A histidine set among exposed leucines and phenylalanines marks the binding site on the target, a peptidase M17 leucyl aminopeptidase N-terminal domain-containing protein from Verrucomicrobiota. Every structure and every verdict on binding here comes from computation, not experiment.

Target sequence: MPTLRLPQSAEPLLPFCLRSEDAAENACFETYADLFAFAAACGFARLHGRQPQEPEKFLASPSPIDIAVFKNQGLFHNLLLIGLGSERKADIARDEDRLCRLVEAFADVGCKYLAHELQSWTPARFHLELGRILIAAAEENVKVAI

Starting minibinder, 65 residues in four helices: MTPREKVREAARILRKEDPSPAERKQLSELLHEIFYDPQAMGLILFGVTPEEDPELAEAFEEALS

Structure prediction before any mutation:
Amino acid sequence: MPTLRLPQSAEPLLPFCLRSEDAAENACFETYADLFAFAAACGFARLHGRQPQEPEKFLASPSPIDIAVFKNQGLFHNLLLIGLGSERKADIARDEDRLCRLVEAFADVGCKYLAHELQSWTPARFHLELGRILIAAAEENVKVAI
Amino acid sequence: MTPREKVREAARILRKEDPSPAERKQLSELLHEIFYDPQAMGLILFGVTPEEDPELAEAFEEALS
């Protein structure tokens, strides 16, 4: 079963997951899968059609996340949309191992971006700032529609 | 709410300088709904819902089946 590995760049983000042993009071991601999917979406949005580089290193802990976790949690569409948008071919939908490797690379871009952004955020406004990142991506993609 | 309406309402709240506690709660719920909704995330990532793009819709149905 294909798995999604958290890139090393995810390390500063782990305290924002409720499943983390040292979860912060302002943690907003229920699981590492939520964090991964959000970071991948952010990375995709930031690259504007460019291809990401493979992550140089991956975290040893948390363990790689089985793709079935994303399917069971209702997150798989995020991975699929990123793959289809990046390769512009339905073929990626049939090759889950390639999809996982591609989305890991986008997640690395997203994790680096989020880690940088978190340095300037206050705990009380964390959810608002995450929302701004997500909606800003929409506004860049649908400037005439949104 | 449709996917477009969810994204627009979230954007409306986010443009406010100081959203009320009720608006902050509504925003949190909207963002969760958006993130777990394939049509809304299609808008976020592509500017179009999967239903509006026949090739995307077909690929989506194939992958989810």

That histidine, target His77, meets binder helices 2, 3 and 4. Each trial modifies the best design so far, and only improvements are carried forward.

Trial 1 makes L31T in binder helix 2, where leucine rests on target Gly131. The score is essentially unchanged. Threonine still reaches Gly131, which may explain the tolerance.

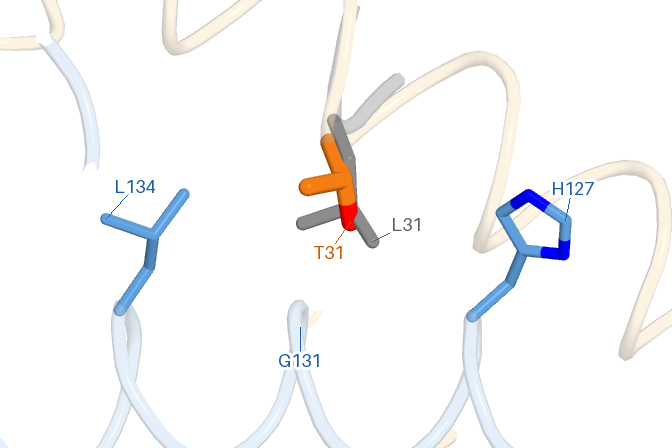
L31T beside target His127, Gly131 and Leu134, with the old side chain gray, the new one orange and target residues blue. Each close-up shows one of several predicted models, with close polar atoms joined by dashes; the discussion ignores those that don't recur across predictions.

Trial 2 pairs Y36H with F60L. Binder Tyr36 hydrogen-bonds to target Asp34 and touches Gly74 and Leu75; Phe60, in helix 4, contacts target His77, Leu80 and Leu81. The pair is predicted to be neutral. Histidine loses the hydrogen bond, while leucine exchanges His77 for Leu84; opposing effects could be cancelling.

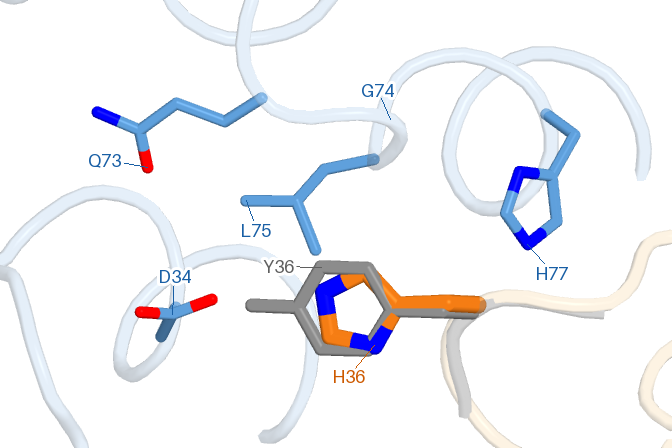
Y36H near target Asp34, Gly74 and Leu75.

Trial 3 combines L31H, facing target Gly131, with M41K in helix 3, where methionine lies against target His77, Asn78 and Leu134. The result is far inferior by the score. No reliable bound arrangement emerges, perhaps because polar or charged groups are costly to bury here.

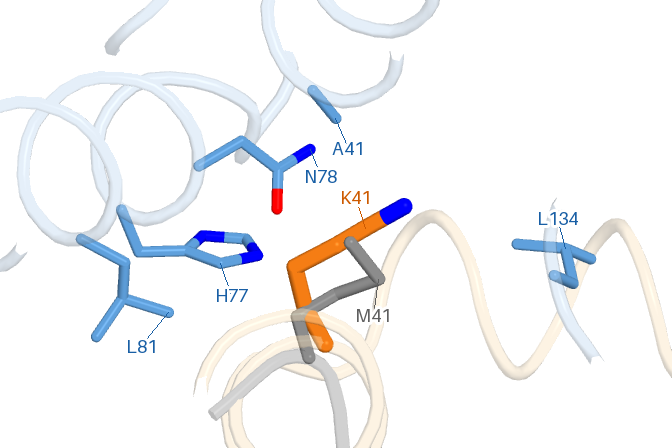
M41K among target His77, Asn78 and Leu134.

Trial 4 introduces L14S and I44Y. Leu14, in binder helix 1, touches target Leu128, Gly131, Arg132 and Ile135; binder Ile44 touches target Leu134 and Ala138. Together they are expected to hurt. Serine retains only Arg132, adding a backbone hydrogen bond, while tyrosine preserves isoleucine's contacts. Lost packing or the ring's bulk could be responsible.

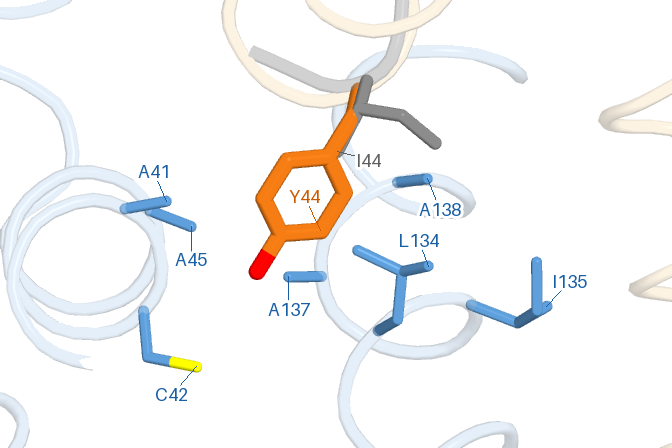
I44Y beside target Leu134, Ile135 and Ala138.

Trial 5 makes F35I and Y36N in helix 2. Binder Phe35 sits among target Ala37, Phe38, Leu75 and Asn78, and its neighboring tyrosine bonds to target Asp34. The pair is predicted to destabilize the complex greatly. Isoleucine packs against Phe38 alone and asparagine only grazes the surface, suggesting that these smaller side chains leave the patch poorly covered.

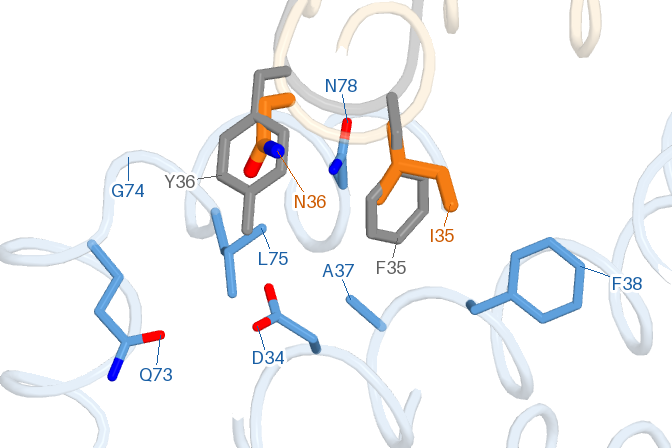
F35I and Y36N near target Asp34, Phe38, Leu75 and Asn78.

Trial 6 joins M41N, at the methionine contacting target His77, Asn78 and Leu134, with G47T, at a loop glycine skimming target Asn141 and Val142. These substitutions are expected to hurt severely. The binder cannot be placed with confidence; plausible causes are lost hydrophobic packing or a loop that needs glycine's flexibility.

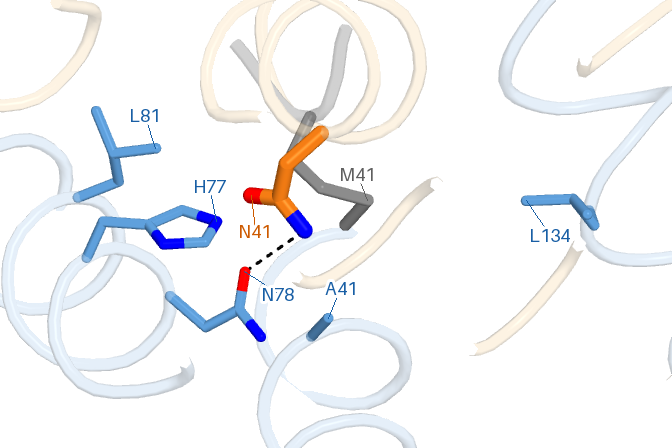
M41N among target His77, Asn78 and Leu134.

Trial 7 makes R8K, where arginine has no stable target partner, and P38A, where proline touches target His77. The score hardly moves. Alanine keeps His77 and lysine reaches target Ile146, an apparently minor addition.

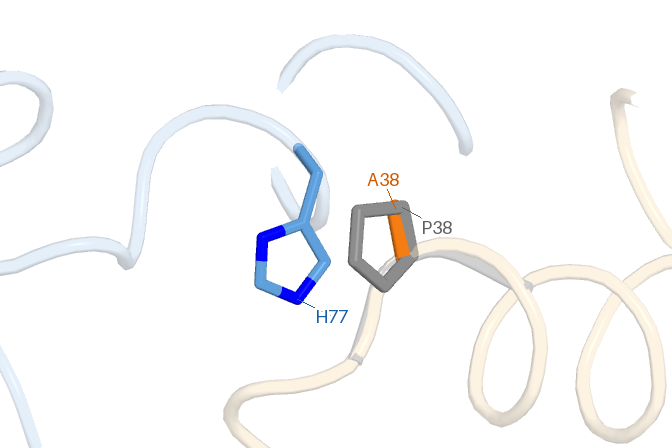
P38A beside target His77.

Trial 8 combines F35L, at the patch around target Ala37 and Leu75, with E55F in helix 4, where glutamate makes no lasting target contact. The pair is predicted to stabilize the complex and is carried forward. Leucine keeps most of the old packing and the backbone hydrogen bonds to target His77 and Asn78. Binder Phe55 lies across target Leu84, Arg88, Lys89 and Ala90. Covering their nonpolar portions probably contributes, although neither substitution is tested alone.

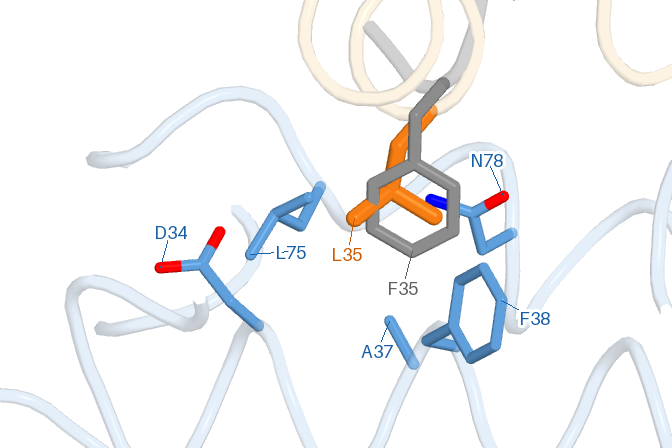
F35L among target Asp34, Ala37, Phe38 and Leu75.

Trial 9 applies F60L alone, replacing a ring that now touches target His77, Leu80, Leu81 and Leu84. The variant is superior by the score and becomes the best design so far. Leucine retains Leu80 and Leu81, while binder Pro50 gains target Leu81 and binder Asp53 forms a salt bridge with target Arg88. The smaller side chain may let the adjoining loop settle closer.

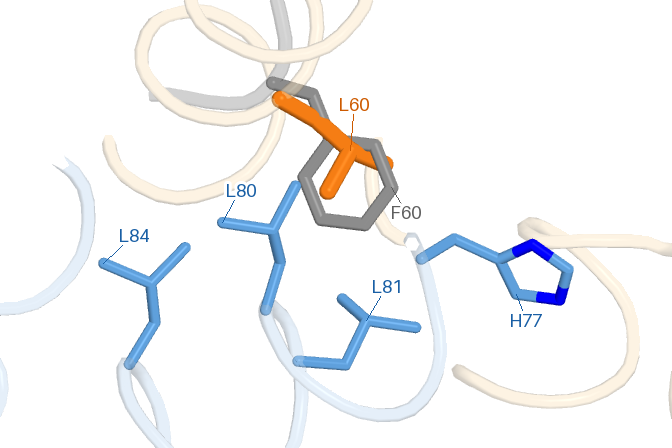
F60L against target His77, Leu80, Leu81 and Leu84.

Trial 10 makes L43H and F55D. Binder Leu43 only brushes target Asn141, Val142 and Ala145, whereas binder Phe55 covers target Leu84 and Arg88 through Ala90. A large destabilization is predicted. Neither new residue holds a target contact, and the Arg88 salt bridge disappears. Despite the nearby positive charges, aspartate seems a poor replacement for nonpolar packing.

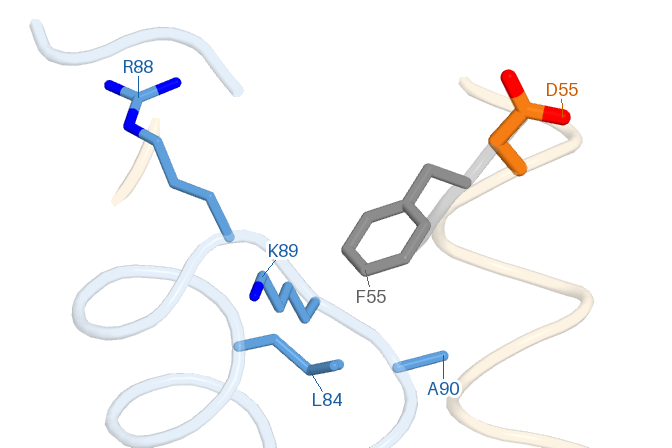
F55D near target Leu84, Arg88, Lys89 and Ala90.

Trial 11 pairs L14S, at the leucine spanning target Leu128, Gly131, Arg132 and Ile135, with P50V, at the loop proline on target Leu81. The combination is expected to help, and both are kept. Serine again makes a backbone hydrogen bond with Arg132, binder Ala11 picks up Ile135, and valine stays on Leu81. The contrast with trial 4 suggests that the accompanying substitution or the changed background matters; serine itself cannot be credited.

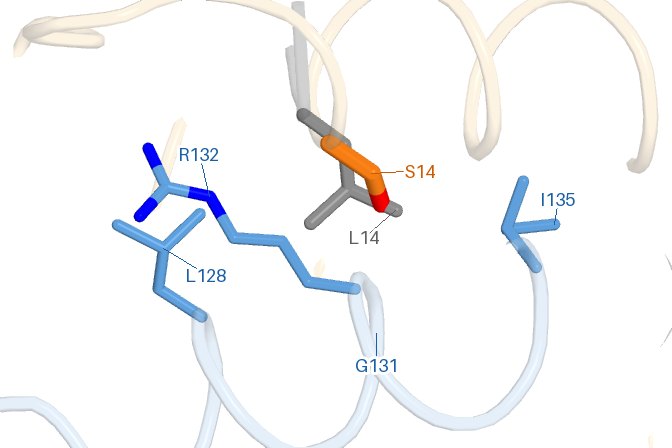
L14S beside target Leu128, Gly131, Arg132 and Ile135.

Trial 12 introduces L35W where leucine touches target Ala37 and Leu75. By the score, tryptophan is inferior. It hydrogen-bonds to target Asp34 and adds packing with Phe38, Ala41 and Asn78, but binder Arg4, Val7 and Ser28 lose interactions elsewhere. The large ring may shift the whole binder.

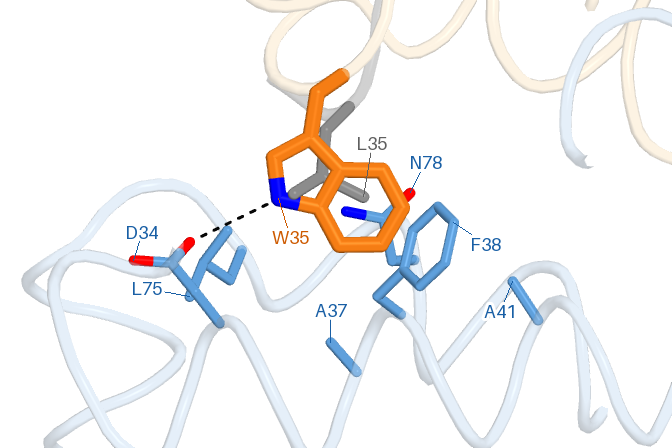
L35W among target Asp34, Phe38, Ala41 and Leu75.

Trial 13 makes L35K at that same patch and L45P in helix 3. Binder Leu45 nestles among target Ala41, Phe44, Leu81 and Ile82, with a backbone hydrogen bond to Asn141. The pair is predicted to destabilize the complex strongly. Lysine forms a salt bridge with target Asp34 but leaves Ala37 and Leu75, and proline keeps only Phe44 and Ile82. The charge pair apparently cannot offset lost packing and possible helix distortion.

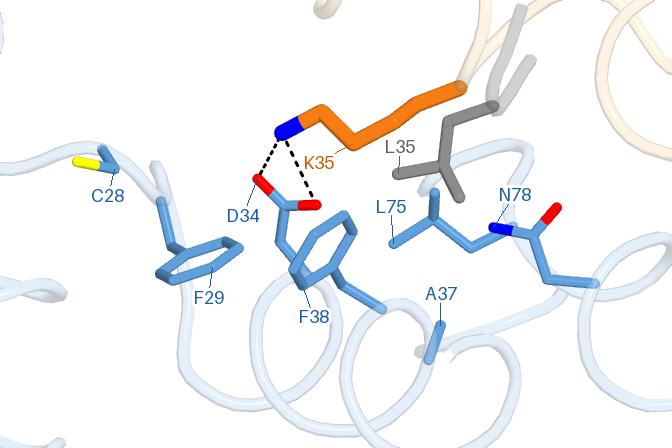
L35K near target Asp34, Ala37 and Leu75.

Trial 14 combines L43H, where leucine now rests on target Ala145, with F55W, over target Leu84 and Arg88 through Ala90. This is expected to hurt. Histidine again finds no stable partner, tryptophan loses Ala90, and binder helix 1 sheds contacts near the target's C-terminus. The penalty is milder than in trial 10, consistent with an aromatic ring suiting position 55 better than aspartate, though the backgrounds differ.

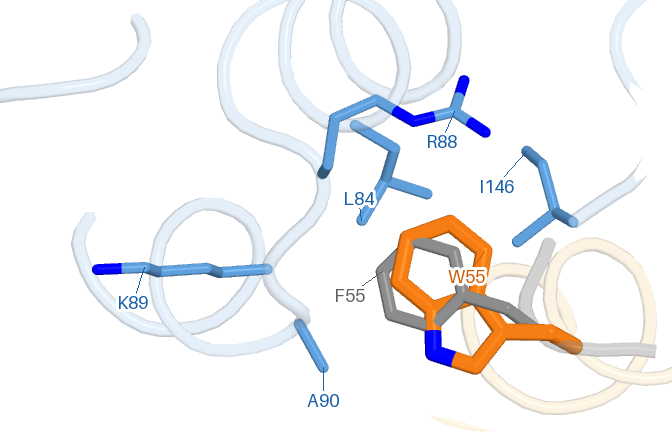
F55W against target Leu84, Arg88, Lys89 and Ala90.

Trial 15 makes S14A, where serine contacts target Arg132, and L60F, where leucine touches target His77, Leu80 and Leu81. The variant proves inferior by the score. Alanine adds target Ile135 and phenylalanine adds Leu84, so the contacts offer little explanation, but the result agrees with trial 9's preference for leucine.

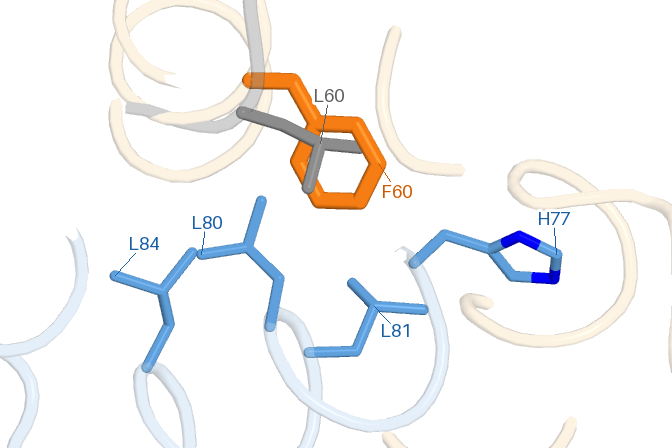
L60F against target His77, Leu80, Leu81 and Leu84.

Trial 16 pairs R15K, at an arginine lightly touching target Ile135, Val142 and Ile146, with L43Q, at the leucine on target Ala145. The predicted effect is destabilizing. Lysine gains a salt bridge with target Glu139, but glutamine leaves Ala145, and binder Arg4 and Val7 lose interactions nearby. Loosening at this edge may outweigh the new bridge.

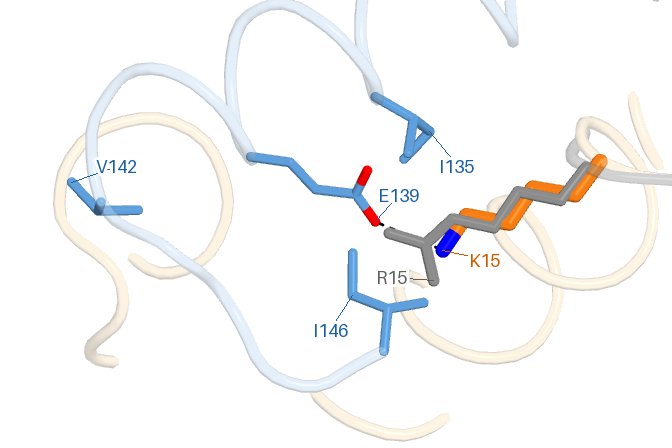
R15K near target Ile135, Glu139, Val142 and Ile146.

The overall best design comes from trial 11. It carries L14S, F35L, P50V, E55F and F60L, has a confidently modelled interface, and is far superior to the start by the score.

Final sequence: MTPREKVREAARISRKEDPSPAERKQLSELLHEILYDPQAMGLILFGVTVEEDPFLAEALEEALS

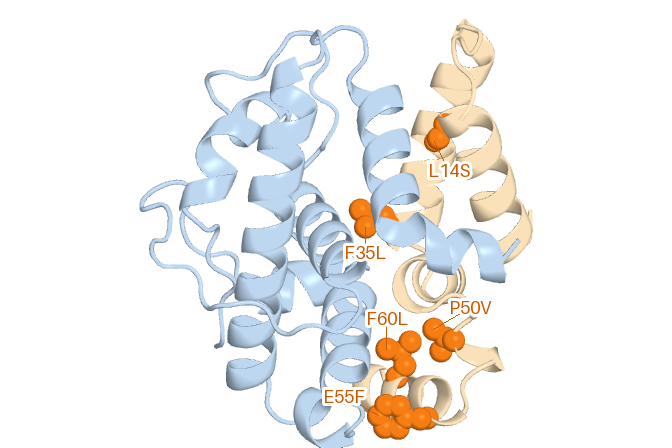
The final complex, with the target pale blue, the binder pale orange and side chains differing from the start as orange spheres.

The predictions favor a binder that covers the nonpolar surface around target His77 with side chains of fitting size. On the binder, that means leucine at 35 and 60, phenylalanine at 55, and retention of hydrophobic Met41, Leu43, Ile44 and Leu45, although only positions 35 and 60 among these are varied singly. Modelled polar links complete the interface: binder Tyr36 to target Asp34, binder Asp53 to target Arg88, and backbone hydrogen bonds with target His77, Asn78, Arg132 and Asn141. The predictions disfavor tryptophan at binder position 35 and phenylalanine at 60, as well as combinations containing isoleucine or lysine at 35, polar residues at 41 or 43, proline at 45, or aspartate at 55. They favor preserving packing across the whole site over gaining a local contact or salt bridge at its expense.